# Mutating a minibinder against a DUF2442 domain-containing protein

The target is a bacterial DUF2442 domain-containing protein.

Target sequence: MLASERLLEIKDKYGRKLHRIVPLELDEETLRLVLYLKDGTNLRITEQWLGETLERYSYYWLTSANELKVGWDNAPHHTQVVSFPHHKHIGKQSDVRPSQETSLEQVMLIVLADA

Starting minibinder sequence: SRAERLHRDIRTIAKVAKVFAGPKVQALVDDFLAKATTPEKAAKLLQKFVKDVKDNSDSETVIALANLIENVTKELVDELN

Modelled complex:
Amino acid sequence: MLASERLLEIKDKYGRKLHRIVPLELDEETLRLVLYLKDGTNLRITEQWLGETLERYSYYWLTSANELKVGWDNAPHHTQVVSFPHHKHIGKQSDVRPSQETSLEQVMLIVLADA
Amino acid sequence: SRAERLHRDIRTIAKVAKVFAGPKVQALVDDFLAKATTPEKAAKLLQKFVKDVKDNSDSETVIALANLIENVTKELVDELN
Repeated sequence: MLASERLLEIKDKYGRKLHRIVPLELDEETLRLVLYLKDGTNLRITEQWLGETLERYSYYWLTSANELKVGWDNAPHHTQVVSFPHHKHIGKQSDVRPSQETSLEQVMLIVLADA
Repeated sequence: SRAERLHRDIRTIAKVAKVFAGPKVQALVDDFLAKATTPEKAAKLLQKFVKDVKDNSDSETVIALANLIENVTKELVDELN
């Protein structure tokens, strides 16, 4: 999937439930954007695509003061986690836990739960 | 080439901006895409295009996409020089 197609897919799926979408980076493989949620939090999205495969992702949910609530990513640094390479950080980056959420769609179910 | 890659990136970002934009900016994007068919043509038009988009939009999304185009424009101009 092209990163531009992914951005438009995100807009189509979630745009009505968001305050705004702010792209930070967009090329053929790379998408970086911020989703501003109606509750005042934000979701910082980074995705790197290799053909139809999402190679790398990072979904960081922050307070209005930009403090970490939950960060989901698949960086292959935590081989000890049962969900490897998928993991999440709760409250701070040094906290590392297994994650049942491994896609943006699963993360959005959580961050939009009170929408 | 890198110039061709940068040109494709600029056109792609402009097409995305059109999706978020109102009619004035949509017309600006259409005109730009019709004229900026090569890296060299795009490089000549990009500074005016970015200014025109920013002057005709209050959308944070559209302005952010214009800023991305401006950054890629600087790289394209450097590449062609």

All structures and binding effects described here are computed, and none is measured.

## 1. Asparagine in place of Asp9

Asparagine in place of Asp9, on the binder's first helix, gives a predicted gain over the starting design. The aspartate lies against the target's Asp27 and close to its Glu28, so it brings negative charge to a loop that is already acidic. Asparagine has nearly the same size and shape but is neutral, and it keeps the contact with Asp27. The likely benefit is that repulsion disappears while the fit is preserved. This mutant becomes the baseline, the design on which further mutations are made and against which they are judged.

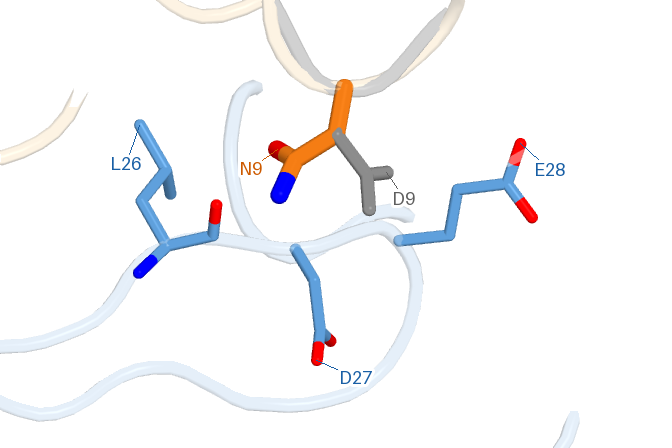
Asparagine (orange) in place of the binder's Asp9 (gray), with the target's Leu26, Asp27 and Glu28 in blue. Dashes in these pictures mark polar contacts in a single prediction; the discussion ignores those that don't recur across predictions.

## 2. Lysine in place of Leu65

With lysine in place of Leu65, on the fourth helix, the binder scores far below the baseline. Leucine rests against Pro23 in a strand of the target, a pairing of nonpolar side chains. The lysine mutant cannot be placed on the target with confidence, so its contacts are unknown. A plausible reading is that this spot needs a hydrophobic group and cannot accommodate a charge that prefers water. Leu65 stays.

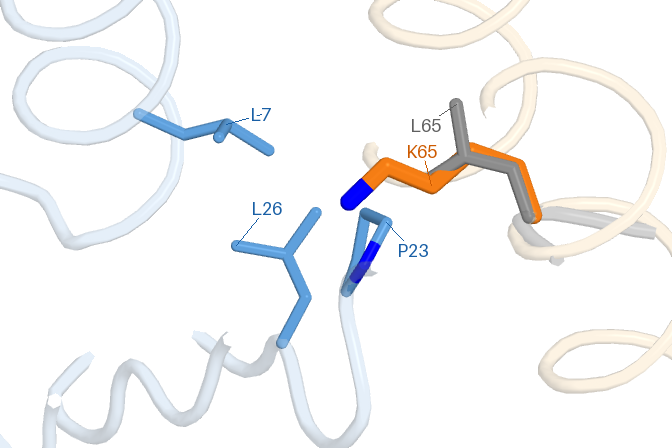
Lysine in place of Leu65, laid onto the baseline's pose, with the target's Leu7, Pro23 and Leu26.

## 3. Glutamate in place of Asn9

The mutant with glutamate in place of Asn9 is predicted to bind worse. Whereas asparagine sits against the target's Asp27, glutamate only grazes it, and the binder's Ile13 loses its contact with the target's Leu26. Glutamate returns a negative charge to the acidic loop, this time on a longer side chain. Both acids are inferior to asparagine here, which supports the idea that the charge is unwelcome. The baseline keeps Asn9.

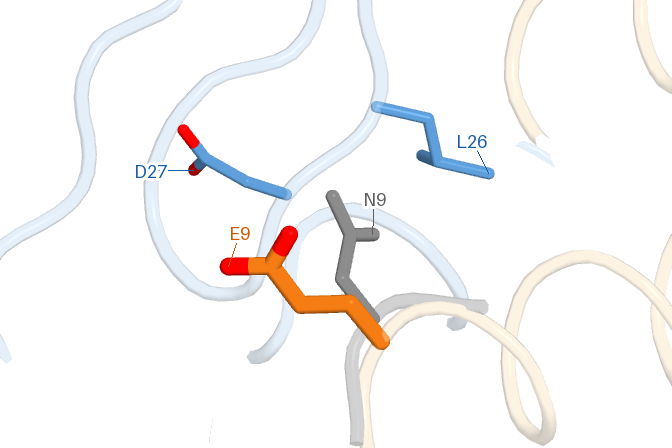
Glutamate in place of Asn9, beside the target's Leu26 and Asp27.

## 4. Glutamine in place of Phe20

Glutamine in place of Phe20, on the binder's first helix, brings a large predicted loss. The phenylalanine ring lies against Lys11 in a helix of the target. Although lysine is charged at its tip, its long hydrocarbon stem makes a good partner for an aromatic ring. No reliable bound arrangement emerges for the mutant, so we can only infer that a polar amide is a poor substitute for that broad nonpolar face. The mutation is dropped.

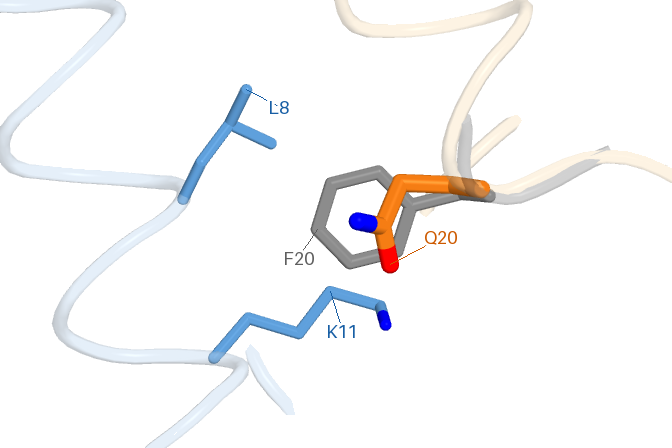
Glutamine in place of Phe20, superimposed on the baseline's pose, near the target's Leu8 and Lys11.

## 5. Methionine in place of Ala64

Methionine in place of Ala64, on the binder's fourth helix, is inferior by the score. Alanine hardly reaches the target's Val22 and Pro23, while methionine makes real contact with both. The added hydrophobic contact looks attractive and does not explain the loss. Perhaps a long, flexible side chain costs more to fit here than it returns. Ala64 is retained.

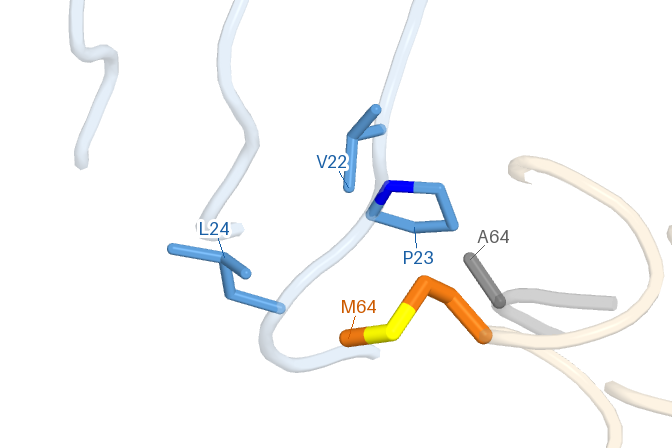
Methionine in place of Ala64, with the target's Val22, Pro23 and Leu24.

## 6. Leucine in place of Phe20

With leucine in place of Phe20, the binder scores below the baseline. The side chain trades its contact with the target's Lys11 for one with Leu8 of the same helix, and the binder's Val16 now meets the target's Ser4. The loss is milder than with glutamine, which suggests that hydrophobicity supplies part of what this position needs. The size or flatness of the ring may supply the rest. Phe20 stays.

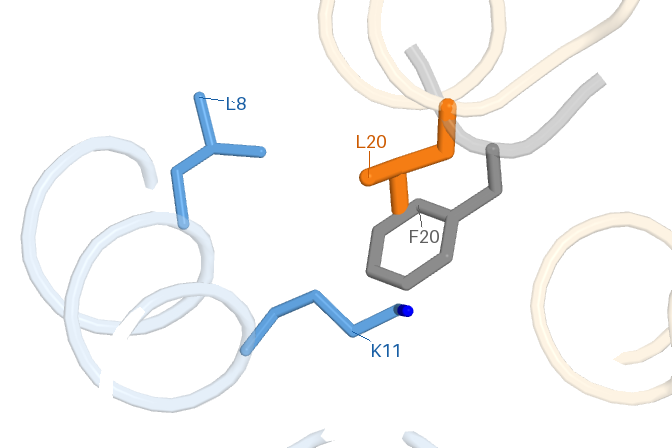
Leucine in place of Phe20, next to the target's Leu8 and Lys11.

## 7. Threonine in place of Ala64

The mutant carrying threonine in place of Ala64 is predicted to bind far worse. Alanine's glancing contacts with the target's Val22 and Pro23 give way to a firmer one with Val22 alone, a change too modest to explain the result. Threonine branches at its beta carbon, which suits a helix poorly, and it brings a hydroxyl toward a nonpolar surface. Either could make it costlier than methionine. Both larger residues lose, so the position seems to have little spare room, and alanine remains.

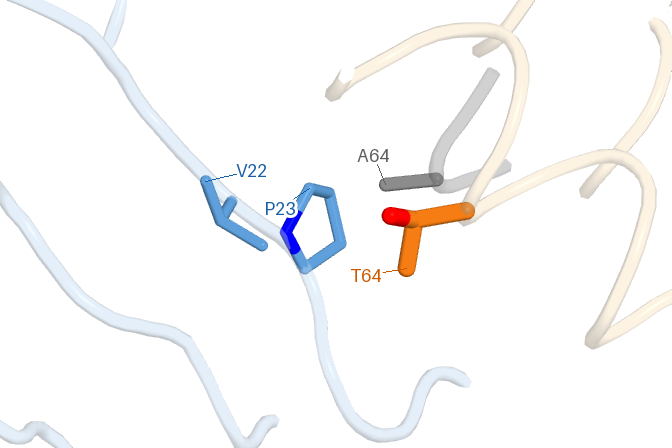
Threonine in place of Ala64, beside the target's Val22 and Pro23.

## 8. Proline in place of Glu60

Proline in place of Glu60, on the binder's fourth helix, scores about level with the baseline. Glutamate forms a salt bridge with the target's Arg20, whereas proline simply leans against that arginine. The charge pair may be worth little, as is common for salt bridges exposed to water, or the new contact may compensate. Proline usually disrupts helices but is often tolerated near their beginning, which may apply here. The baseline is unchanged.

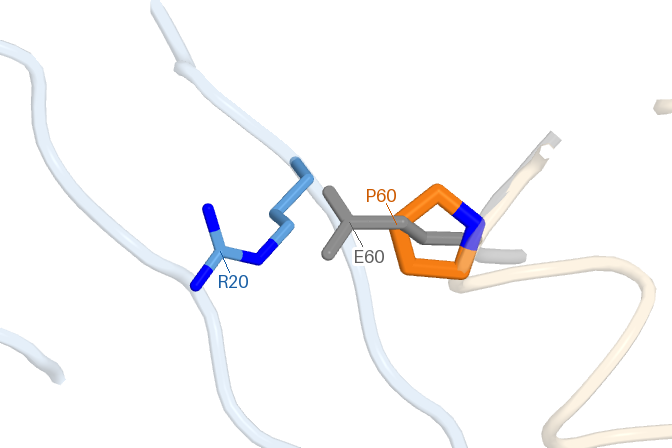
Proline in place of Glu60, with the target's Arg20.

## 9. Asparagine in place of Thr12

Asparagine in place of Thr12, on the binder's first helix, is superior by the score. Threonine just brushes the target's Ser4, and asparagine makes similarly faint contact with the target's Leu2, Ser4 and Glu28.

The clearer changes are nearby. The binder's Asn9 gains a hydrogen bond to the backbone of the target's Leu26, and the binder's Val16 leaves Leu26 for Ser4 and Leu7 in the target's helix. The gain may therefore come from the first helix settling differently, more than from anything the new side chain touches. The baseline now carries both Asn9 and Asn12.

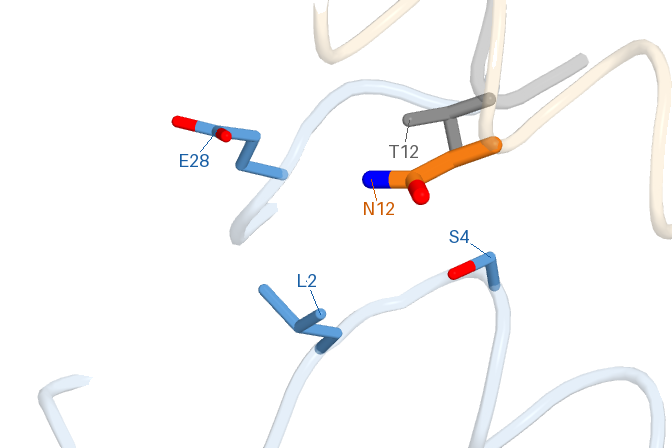
Asparagine in place of Thr12, among the target's Leu2, Ser4 and Glu28.

## 10. Tyrosine in place of Asn9

Putting tyrosine in place of Asn9 causes a large predicted loss. The hydrogen bond to the backbone of the target's Leu26 disappears, and the ring only skims Leu26 and Asp27.

The disturbance also spreads. The binder's Arg8 loses its salt bridge with the target's Glu28, its Phe20 loses a contact that the baseline makes with the target's Ile21, and its Leu68 exchanges the target's Pro23 for Leu26. Neutrality is evidently not enough at position 9, where a bulky ring probably shifts the binder out of its fit. Asn9 is kept.

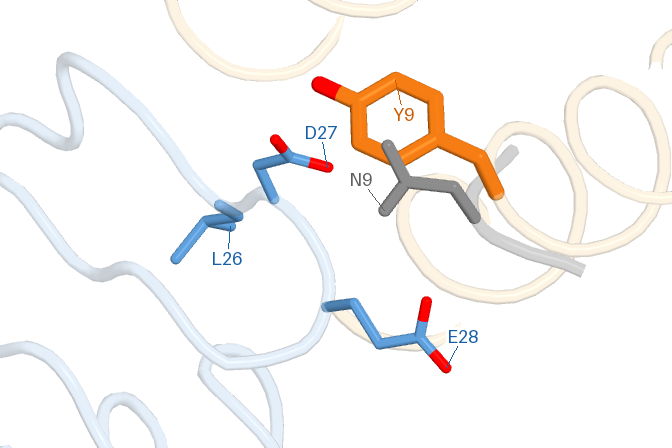
Tyrosine in place of Asn9, near the target's Leu26, Asp27 and Glu28.

## 11. Isoleucine in place of Thr61

With isoleucine in place of Thr61, on the fourth helix, the binder is predicted to bind worse. Threonine hydrogen-bonds to the backbone of the target's Ile21 and touches its Pro23. Isoleucine contacts both residues but has no hydroxyl to make the bond. The binder's Phe20 and Glu60 also part from the target's Ile21 and Val22, respectively, while its Leu68 gains the target's Leu26. Nonpolar contact apparently cannot replace a hydrogen bond that helps position the helix on the strand. Thr61 stays.

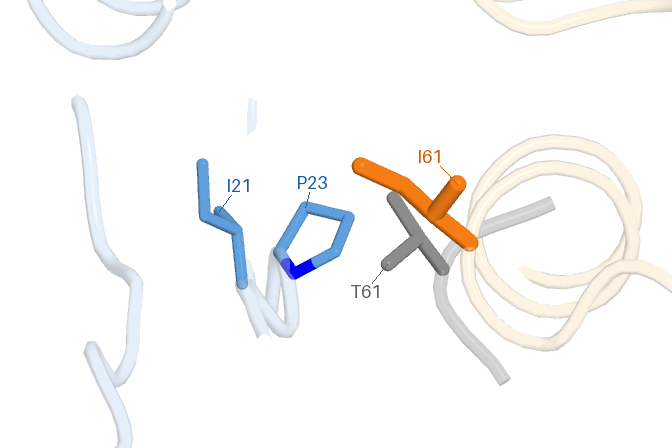
Isoleucine in place of Thr61, with the target's Ile21 and Pro23.

## 12. Glutamine in place of Glu60

Glutamine in place of Glu60 leaves predicted binding essentially unchanged. The salt bridge with the target's Arg20 becomes a hydrogen bond, and the side chain still lies along that arginine, though no longer against the target's Val22. As with proline, removing the charge has no evident cost. The mutation is not carried forward.

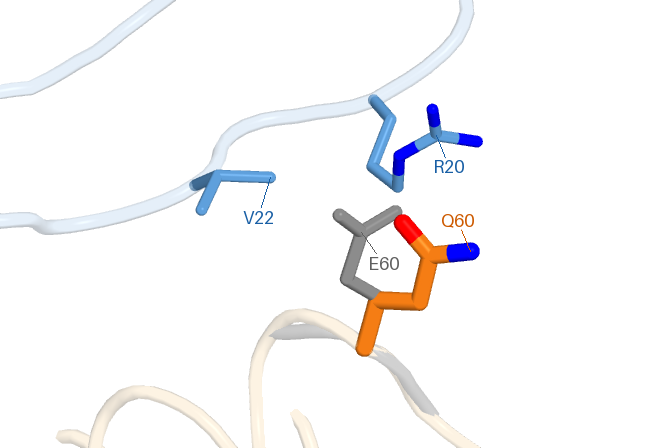
Glutamine in place of Glu60, beside the target's Arg20 and Val22.

## 13. Glycine in place of Leu46

Glycine in place of Leu46, on the binder's third helix, scores above the baseline. Neither residue makes any consistent contact with the target, so the contacts do not explain the gain. A subtle adjustment among the binder's helices is possible. Glycine normally destabilizes a helix, however, so this result should not be taken as a general rule. Gly46 joins Asn9 and Asn12 in the baseline.

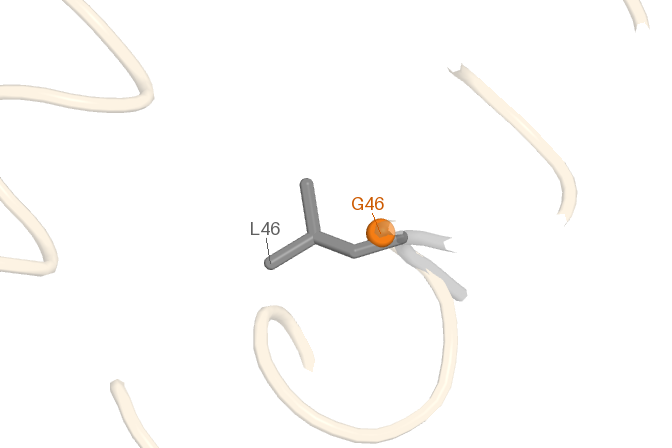
Glycine in place of Leu46, with no target residue near enough to be drawn.

## 14. Phenylalanine in place of Val16

Phenylalanine in place of Val16, on the binder's first helix, is far inferior by the score. In the current baseline, valine nestles against the target's Ser4, Leu7 and Leu8. Phenylalanine keeps these partners and also reaches the target's Leu26, so lost contact is not the cause. The ring may be too large for a space that valine already fills. As at position 64, touching more of the target need not mean fitting it better. Val16 remains.

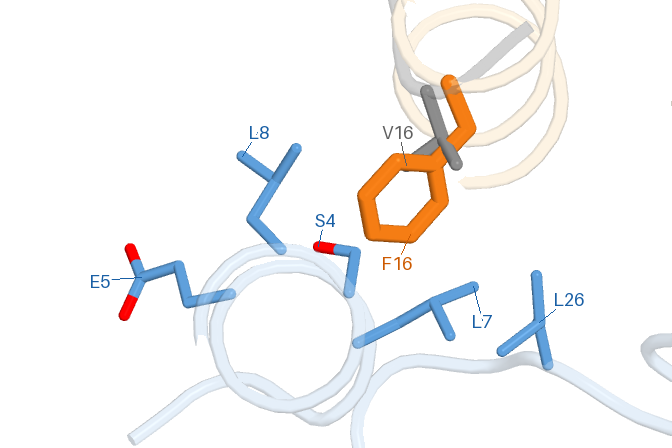
Phenylalanine in place of Val16, with the target's Ser4, Glu5, Leu7, Leu8 and Leu26.

## 15. Alanine in place of Asn12

Alanine in place of Asn12 gives neither a clear predicted gain nor a loss. Of asparagine's light contacts with the target's Leu2, Ser4 and Glu28, only the one with Ser4 survives. The amide thus seems dispensable, and the earlier gain at this position may owe more to removing the beta-branched threonine than to adding asparagine. The baseline keeps Asn12.

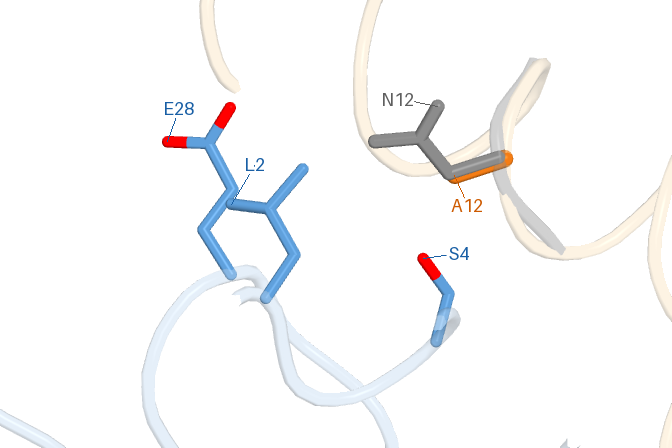
Alanine in place of Asn12, near the target's Leu2, Ser4 and Glu28.

## 16. Valine in place of Phe20

Valine in place of Phe20 produces a predicted loss. Phenylalanine spans Lys11 in the target's helix and Ile21 in its strand, while the shorter valine reaches only Lys11. The binder's Val16 also loses the target's Leu7, and its Val19 loses Lys11. Valine, like leucine, suffers less than glutamine, consistent with a site that prefers a nonpolar side chain and is best filled by the ring. Phe20 is retained.

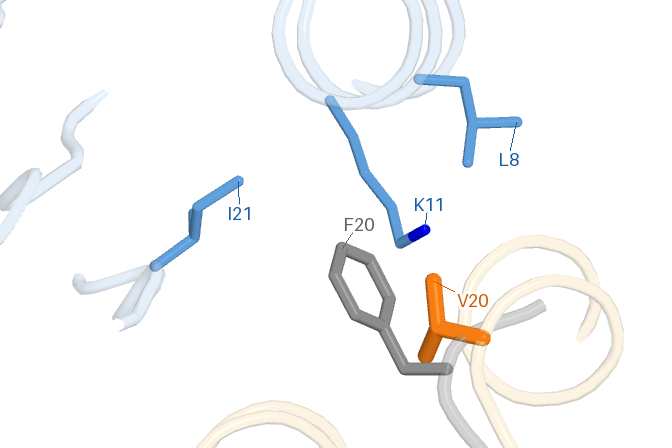
Valine in place of Phe20, with the target's Leu8, Lys11 and Ile21.

## 17. Aspartate in place of Glu60

With aspartate in place of Glu60, the binder scores about the same as the baseline. The shorter acid preserves the salt bridge with the target's Arg20 but gives up glutamate's close packing against Arg20 and Val22. Whether the charge or the packing is removed, this position appears indifferent. Glu60 stays.

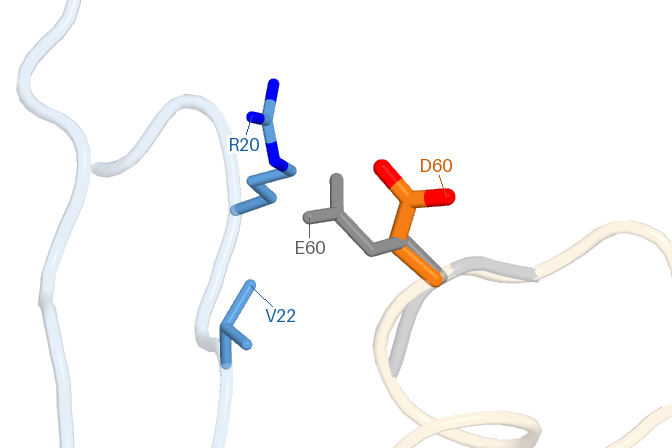
Aspartate in place of Glu60, next to the target's Arg20 and Val22.

## What this target wants from a binder

The best design overall is mutant 13, with asparagine in place of both Asp9 and Thr12, and glycine in place of Leu46. It scores far above the starting design, and its interface is predicted with confidence.

Final sequence: SRAERLHRNIRNIAKVAKVFAGPKVQALVDDFLAKATTPEKAAKLGQKFVKDVKDNSDSETVIALANLIENVTKELVDELN

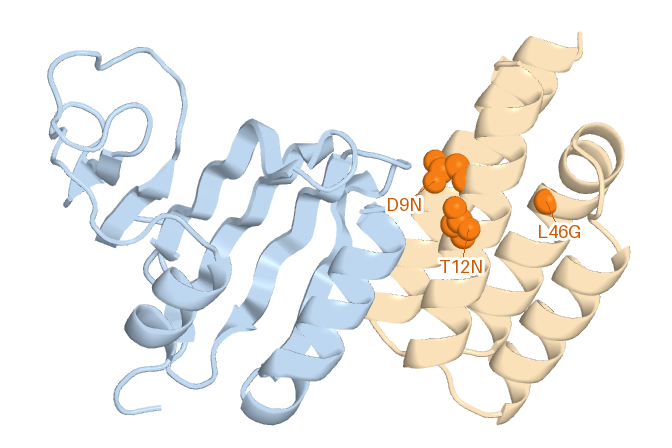
The whole final complex, with the target in pale blue, the binder in pale orange and the side chains that differ from the start as orange spheres.

The binder's first and fourth helices carry the modelled interface. On the first, the predictions favor a compact, neutral, polar residue at position 9, where asparagine can hydrogen-bond to the backbone of the target's Leu26 beside the acidic loop. They also favor a small hydrophobic residue at position 16, against the target's helix, and phenylalanine at position 20, reaching the target's Lys11 and Ile21.

On the fourth helix, they favor threonine at position 61 for its hydrogen bond to the backbone of the target's Ile21, a small alanine at 64, and a nonpolar leucine at 65 against the target's Pro23.

Other binder residues contribute contacts but are never mutated, so their preferences are untested. Arg8 pairs with the target's Glu28, Ile13 meets the target's Leu26, Val19 lies against the target's Leu8 and Lys11, and Leu68 covers the target's strand from Pro23 to Glu25. Binder position 60 tolerates every residue tried, position 12 does about equally well with asparagine or alanine, and the benefit of Gly46 remains unexplained.

The predictions argue against an acid or a bulky ring at binder position 9, threonine at 12, extra bulk at 16 or 64, a smaller or polar residue at 20, loss of the hydroxyl at 61, and lysine at 65. Overall, they favor side chains that match the available space and preserve hydrogen bonds to the target's backbone over those that merely add contact.